# Fitting a minibinder to a cupin pocket and tail

A histidine sits beside an arginine in a strand-lined pocket of our target, a cupin domain-containing protein from Actinomycetes. A 63-residue minibinder tucks its C-terminus against this pair, while its N-terminal strand runs alongside the target's tail.

Target sequence: MLCDVTALTEAPASAGVLWKLSEPGRQLDANVVHLPPGRRVDPHVEPDLDVLLLVVAGDGTVTGSGGEENLTTGGLLWLPRGSRRALAAGEQGLSYVTVHRRRPGMTIRSRAT

Starting binder: QKSITLTQEQVDAILEKVMENGGELSKKLVKSYLEKFISEDELKKLDVDYEEVVKRMEFLLYQ

In silico complex, binder last:
Amino acid sequence: MLCDVTALTEAPASAGVLWKLSEPGRQLDANVVHLPPGRRVDPHVEPDLDVLLLVVAGDGTVTGSGGEENLTTGGLLWLPRGSRRALAAGEQGLSYVTVHRRRPGMTIRSRAT
Amino acid sequence: QKSITLTQEQVDAILEKVMENGGELSKKLVKSYLEKFISEDELKKLDVDYEEVVKRMEFLLYQ
């Protein structure tokens, strides 16, 4: 067993990532995330990864190109690569698990151009 | 246009270290970890926007 997601999200120790899959040689990444009440993830595009997102506690919203959708415990979302989305935690906060392919590397570009 | 590319393993290492430090990214933490792989002189020449890097890493974690 990797972690107890229910225990982690019943009394979250912090905001943000509560647990991250770190097994050597893995082909998948997974995270347990907690957003405190009113916390947001700003609009962004994930260009490389198809993401499954499972709501495990609390409530909130996801906003994409098709509009806003309510998130409740047990909700399973498909966030395809290239999609633009934003998340917002509701009054109870929002806790979820993400699963996707292992992340690619990152290019850091010069600001001075 | 100058750039540096972090490998998948280097990105993972930074993200894992951030988690060990309470789960929040900061410019100081990201800068200190990048300096382990890239010389201080090279980082200065690139004029890295650490605020942007932190934000991009947050999106990788929070999706």

Every structure here, and every gain, loss or tie in binding, is computed rather than measured. Each candidate is built from the parent sequence, meaning the best design so far, and its mutations carry forward only if it improves on that parent.

## 1. Glu16 to His

Binder Glu16, on the first helix, only grazes target Ser22. The model suggests that histidine leaves affinity about where it was. His16 finds no lasting partner, so this position probably contributes little to the interface. Glu16 stays.

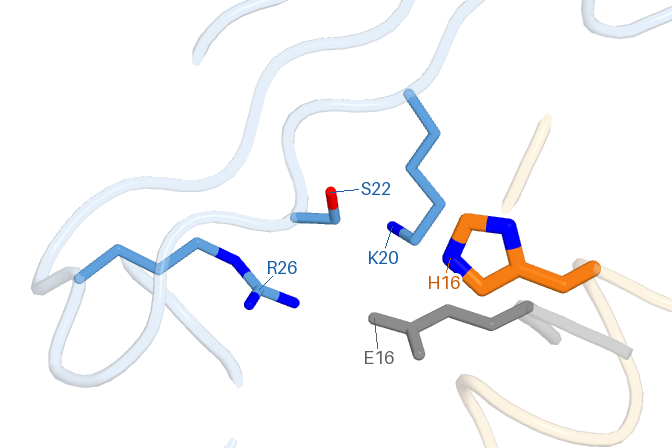
Glu16 to His near target Lys20, Ser22 and Arg26, with the old side chain gray, the new one orange and target residues blue. Only one of the repeated predictions is pictured each time, with dashes for its possible hydrogen bonds; some don't hold up in repeat predictions, and the text doesn't count them.

## 2. Ile4 to Val, Gln8 to Leu, Leu46 to Glu, Gln63 to Gly

Binder Ile4, Gln8 and Leu46 hold the target's tail between Arg102 and Arg111. The binder's last residue, Gln63, occupies the pocket and hydrogen-bonds to target His44 and Arg85. This variant is predicted to be a far weaker binder than the parent sequence.

It cannot be placed reliably on the target, so there are no new contacts to interpret. Disturbing pocket and tail together may simply remove too much.

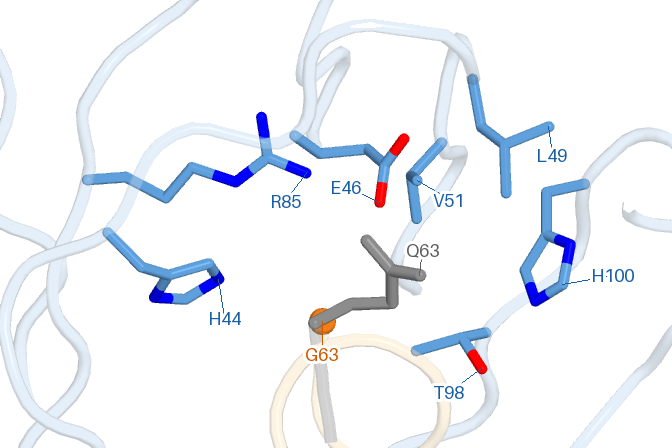
Gln63 to Gly among target His44, Val51, Arg85, Thr98 and His100.

## 3. Leu60 to Tyr

Binder Leu60, on the fourth helix, leans against target Arg103. Set against the parent sequence, the tyrosine variant shows superior computed binding.

Tyr60 still meets target Arg103, reaches target Met106 and hydrogen-bonds to the backbone of target Gly105. A broad ring tipped with a hydroxyl seems to suit this mix of long side chains and exposed backbone, even though binder Gln8 gives up hydrogen bonds nearby. Tyr60 carries forward.

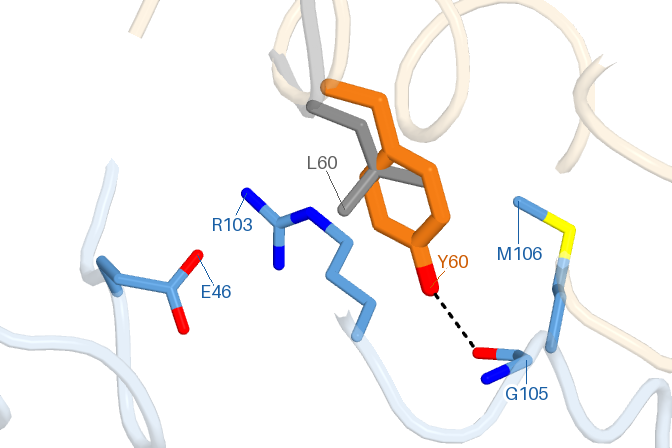
Leu60 to Tyr beside target Arg103, Gly105 and Met106.

## 4. Lys2 to Arg, Leu6 to Phe, Gln8 to Leu, Phe59 to Asn

Binder Lys2 and Leu6 pair with the tail's backbone, Gln8 rests on target Arg102 and Arg103, and Phe59 covers target Val41, Asp42 and His44. The variant's modelled grip loosens sharply.

The backbone pairing survives, but Asn59 touches only target His44, and binder Ile4 and Leu34 no longer press on target Ile108. Poorer packing in both regions may be responsible, though no single mutation can be blamed.

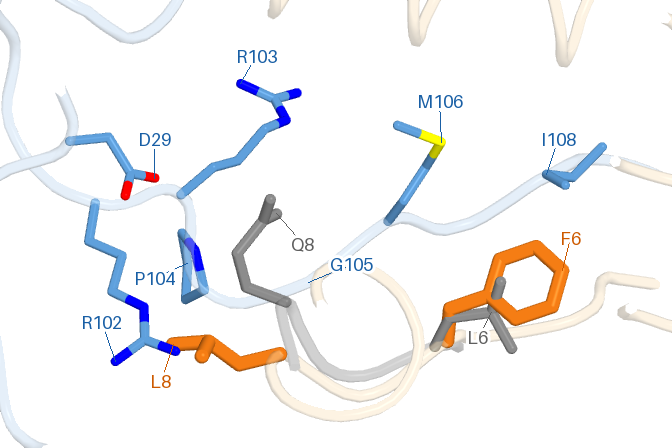
Gln8 to Leu and Leu6 to Phe along target Arg102, Pro104, Met106 and Ile108.

## 5. Asp12 to Phe, Leu46 to Ala

Binder Asp12, on the first helix, forms salt bridges with target Lys20, Arg26 and Arg102, while Leu46 bonds through its backbone to target Ser110. The model suggests that these mutations leave affinity far lower than before.

Ala46 keeps its backbone bond. Phe12 lies against target Lys20 but has no charge to offer the positive cluster. The lost salt bridges are the likeliest cause, although the alanine may contribute.

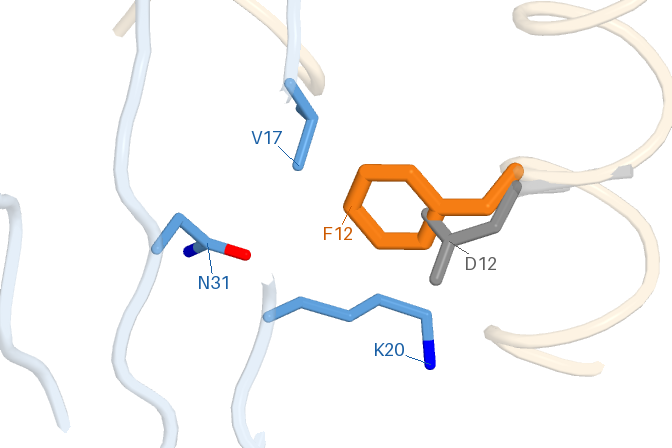
Asp12 to Phe near target Val17, Lys20 and Asn31, with the old binder laid onto the new pose.

## 6. Lys55 to Ala

Binder Lys55, on the fourth helix, makes a salt bridge with target Asp42. The alanine variant is essentially no different from the parent sequence in predicted binding. Ala55 has no stable contact, so the bridge appears dispensable, perhaps because water competes well for an isolated charge pair. The parent keeps its lysine.

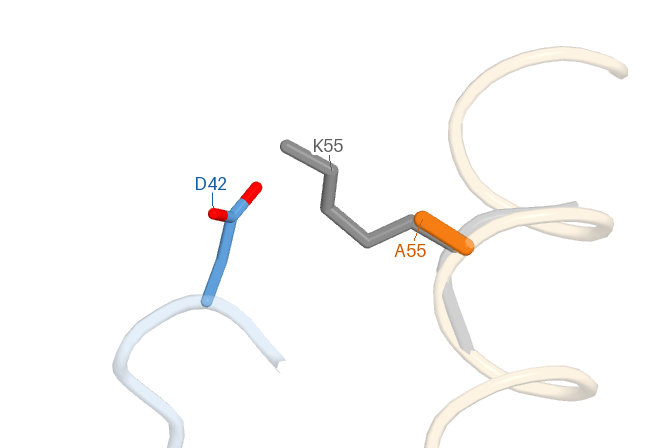
Lys55 to Ala opposite target Asp42.

## 7. Leu6 to Glu

Leu6, in the binder's strand, pairs backbone to backbone with target Met106. Compared with the parent sequence, the glutamate variant has far inferior computed binding.

Glu6 preserves the pairing, which points to the side chain. Placing a charge near the greasy target Met106 and Ile108 is probably costly. Binder Leu46 and Gln63 also lose hydrogen bonds farther away.

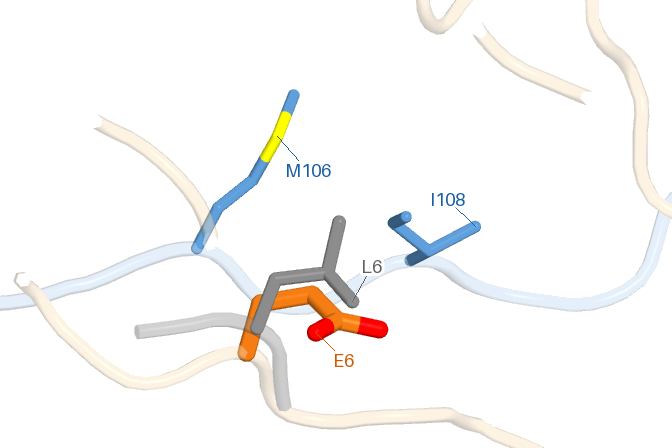
Leu6 to Glu beside target Met106 and Ile108.

## 8. Phe59 to Ile, Gln63 to Asn

Binder Phe59 lies over target Val41, Asp42 and His44, and Gln63 hydrogen-bonds to target His44, Arg85 and His100. The variant's predicted grip tightens.

Ile59 contacts only target His44. Asn63 keeps the backbone bonds to target His44 and Arg85, still reaches His100 and adds a bond to Arg103. The shorter amide may fit the pocket better, but its effect cannot be separated from the isoleucine's. Both join the parent sequence.

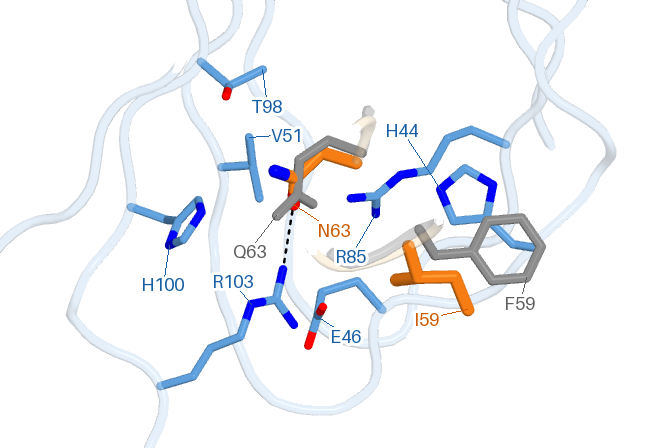
Gln63 to Asn and Phe59 to Ile with target His44, Arg85, His100 and Arg103.

## 9. Lys2 to Leu, Thr7 to Leu, Met57 to Trp, Ile59 to Val

Binder Lys2 pairs with target Ser110 and Thr7 brushes target Gly105, while Met57 and Ile59 rest on target Met106 and His44, respectively. The model suggests that this set leaves affinity much lower.

Each replacement keeps the same partner, so the direct contacts do not explain the drop. Binder Val53 shifts from target Ile108 to Met106, a possible sign that the bulky tryptophan rearranges its neighbors.

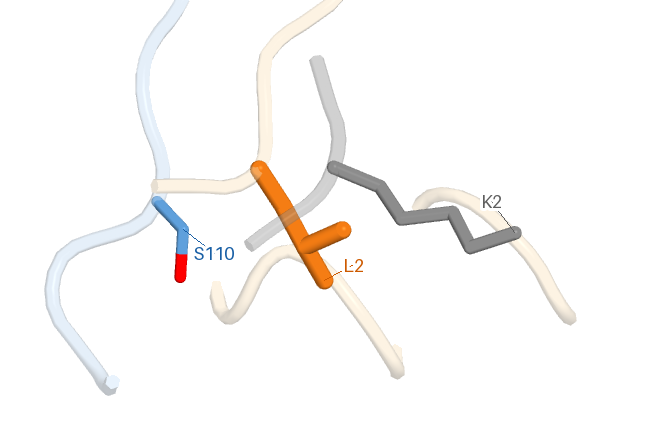
Lys2 to Leu next to target Ser110.

## 10. Leu46 to Thr

Binder Leu46, on the third helix, sits against target Ser110 and makes backbone hydrogen bonds to it and to Arg111. The threonine variant is expected to bind about as well as the parent sequence. Thr46 loses those bonds but still rests on the serine, suggesting that a smaller neutral residue is enough. Leu46 remains.

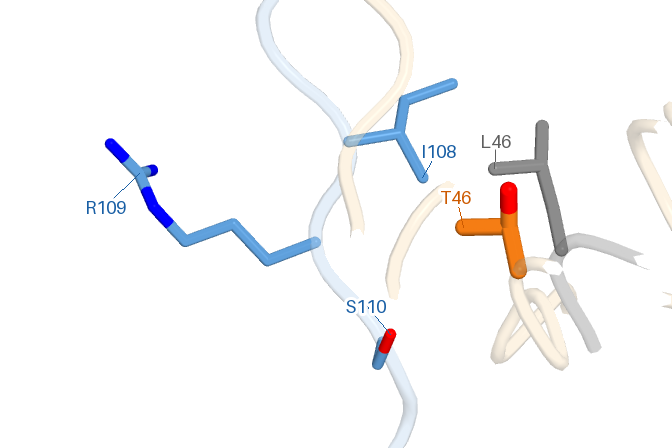
Leu46 to Thr by target Ile108, Arg109 and Ser110.

## 11. Val11 to Met, Arg56 to Trp

Binder Val11 touches target Gly105. Binder Arg56 lies along target Met106 and hydrogen-bonds to the backbone of Thr107. Set against the parent sequence, the variant has inferior modelled binding.

Met11 gains contact with target Met106, and Trp56 with target Pro47, but the arginine's hydrogen bond disappears, as does the bond from binder Gln8 to target Gly105. The added bulk apparently fails to repay these polar losses.

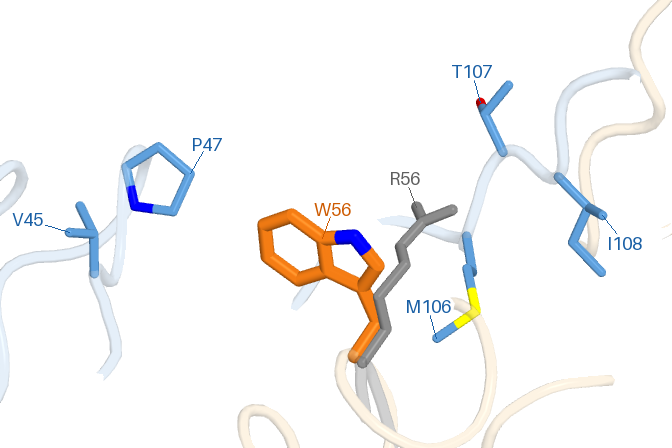
Arg56 to Trp near target Pro47, Met106 and Thr107.

## 12. Val48 to Ile, Asn63 to Gln

Val48, in a binder loop, contacts target Ile108 and Arg111, while Asn63 bonds to target His44, Arg85, His100 and Arg103. The variant's computed grip loosens greatly.

Ile48 keeps its partners, although binder Leu34 comes away from target Ile108. Gln63 sits differently, with its backbone now bonded to target Asn31 and Thr98. This fits a preference for asparagine in the pocket, but crowding by Ile48 could also matter.

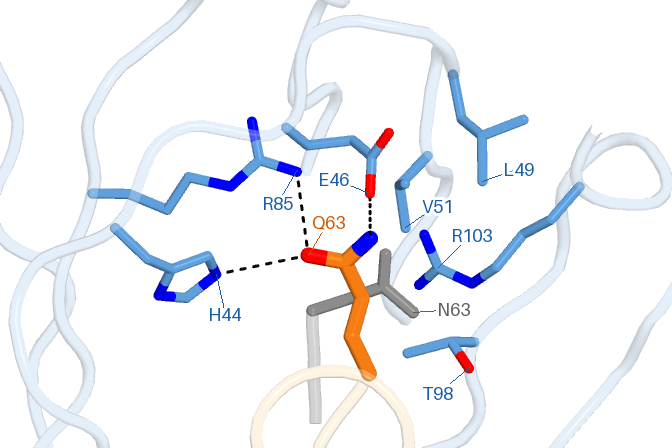
Asn63 to Gln among target His44, Glu46, Val51, Arg85 and Thr98.

## 13. Leu46 to Thr, Asp47 to Ser, Asp49 to Glu, Arg56 to Ala

Binder Leu46, Asp47 and Asp49 gather around target Ser110 and Arg111, and Arg56 holds target Met106 and Thr107. The model suggests that these mutations leave affinity far below the parent's.

Neither Ser47 nor Glu49 engages target Arg111, and Ala56 touches target Ile108 without replacing the arginine's hydrogen bond. Since Thr46 alone is tolerated, the cost probably comes from the other mutations or their combination.

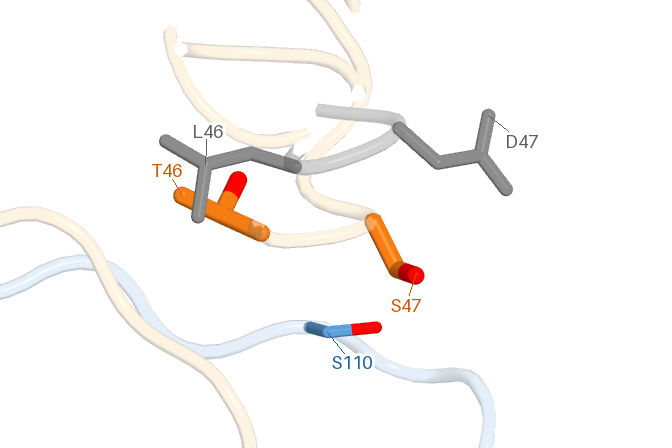
Leu46 to Thr and Asp47 to Ser near target Ser110, with the old binder laid onto the new pose.

## 14. Asp12 to Ser, Leu61 to Asn

Binder Asp12 bridges the target's positive cluster, and Leu61 contacts target Val17 and Asn31. This variant is predicted to be a weaker binder than the parent sequence.

Ser12 hydrogen-bonds to target Arg102, and Asn61 to target Lys20. As in candidate 5, the salt bridges vanish, and neutral hydrogen bonds seem a poor substitute. Neither candidate isolates position 12, however.

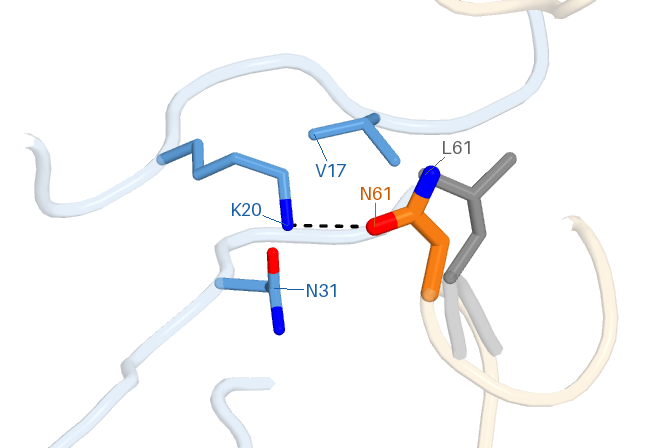
Leu61 to Asn beside target Val17, Lys20 and Asn31.

## 15. Leu46 to Asp

Binder Leu46 rests on target Ser110, with backbone bonds to that serine and to Arg111. Compared with the parent sequence, the aspartate variant shows far inferior predicted binding.

Asp46 keeps a backbone bond to target Ser110 but no longer nestles against it, and binder Val48 loses its bond to target Arg111. Given that threonine is tolerated, the trouble may be lost packing, or another negative charge close to binder Asp47 and Asp49.

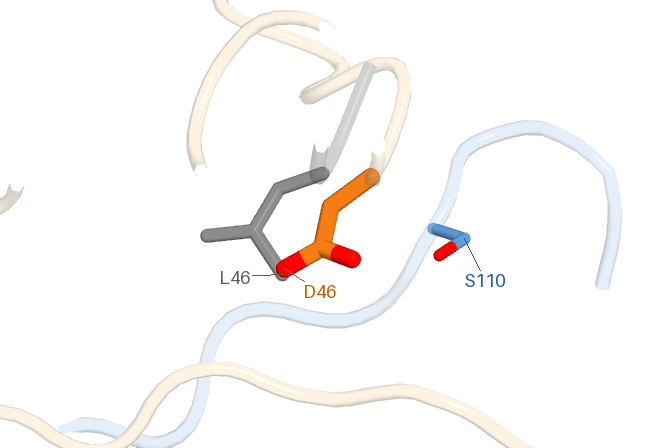
Leu46 to Asp next to target Ser110.

## 16. Thr5 to Arg, Gln8 to Val, Tyr60 to Phe, Tyr62 to Lys

Binder Thr5 hydrogen-bonds to target Thr107, and both Gln8 and Tyr60 to target Gly105. Binder Tyr62 lies on target Gly16, Val33, Leu35 and Val41. The variant's modelled grip slackens severely.

Arg5 adds contacts along the tail, but Val8 and Phe60 lack the polar groups that held target Gly105. Lys62 abandons most of its hydrophobic patch, touching target Val41 and His44. Any of these losses could contribute.

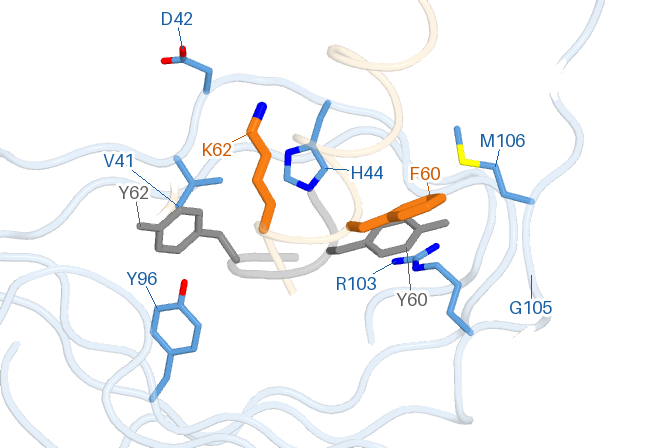
Tyr62 to Lys and Tyr60 to Phe with target Val41, His44, Arg103, Gly105 and Met106.

## 17. Gln8 to Asp, Tyr60 to Asp

Binder Gln8 and Tyr60 both contact target Arg103 and bond to the backbone of Gly105. The model suggests that the aspartates leave affinity far lower than before.

Asp8 retains its hydrogen bond. Asp60 gains a salt bridge with target Arg103, but loses target Gly105 and Met106 and sits near the negative target Glu46. Repulsion and lost ring packing plausibly outweigh the new bridge.

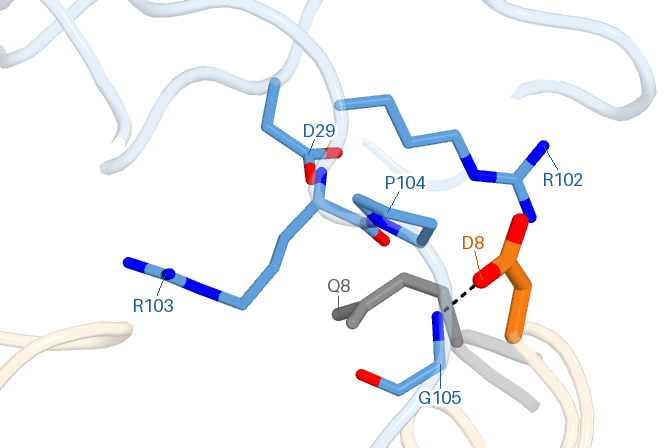
Gln8 to Asp near target Asp29, Arg102, Pro104 and Gly105.

## 18. Lys2 to Asp, Met19 to Ile, Gly23 to Asn, Lys27 to Glu

Binder Lys2 pairs with target Ser110, and Met19 covers target Val17, Trp19 and Lys20. Binder Gly23 and Lys27 have no regular partners on the target. This variant is predicted to be a stronger binder than the parent sequence.

Asn23, in the loop after the first helix, hydrogen-bonds to target Ser14 and the backbones of Ala15 and Val17. Asp2 adds contact with target Thr113, Ile19 stays on target Val17 and Lys20, and Glu27 remains off the interface. The asparagine's network is an appealing explanation, though it is never tested alone. All four mutations are kept.

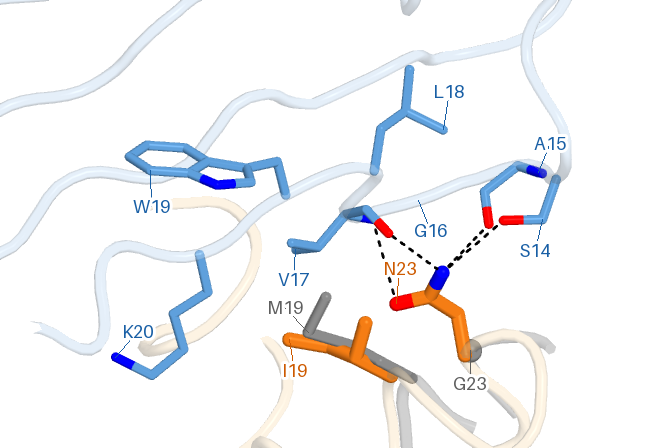
Met19 to Ile and Gly23 to Asn along target Ser14 through Lys20.

## What this target wants

Candidate 18 is the best design overall, with predicted binding far better than the starting binder's. It carries Asp2, Ile19, Asn23, Glu27, Ile59, Tyr60 and Asn63.

Final binder: QDSITLTQEQVDAILEKVIENGNELSEKLVKSYLEKFISEDELKKLDVDYEEVVKRMEIYLYN

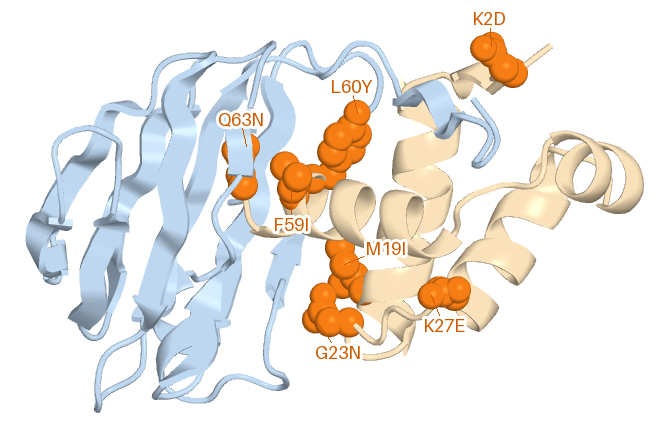
The final complex, with the target pale blue, the binder pale orange and side chains that differ from the start as orange spheres.

Along the target's tail, the predictions favor a paired binder strand and nonpolar side chains, notably Leu6, around target Met106 and Ile108. Binder Tyr60, which offers both a ring and a hydrogen bond, is the one gain traced to a single mutation. Binder Gln8 and Arg56 appear useful for holding the tail's backbone.

Elsewhere the evidence comes from grouped mutations. In and around the pocket, the predictions favor a short amide at binder position 63, an aromatic ring at 62 and a hydrophobic residue at 59. They also favor an acid at 12, facing target Lys20, Arg26 and Arg102, and a small amide at 23 to meet target Ser14 through Val17.

Binder positions 16 and 55 look forgiving, and 46 accepts leucine or threonine. The predictions argue against acids at 6 and 46, and probably at 60, and against trading well-placed polar contacts for hydrophobic bulk.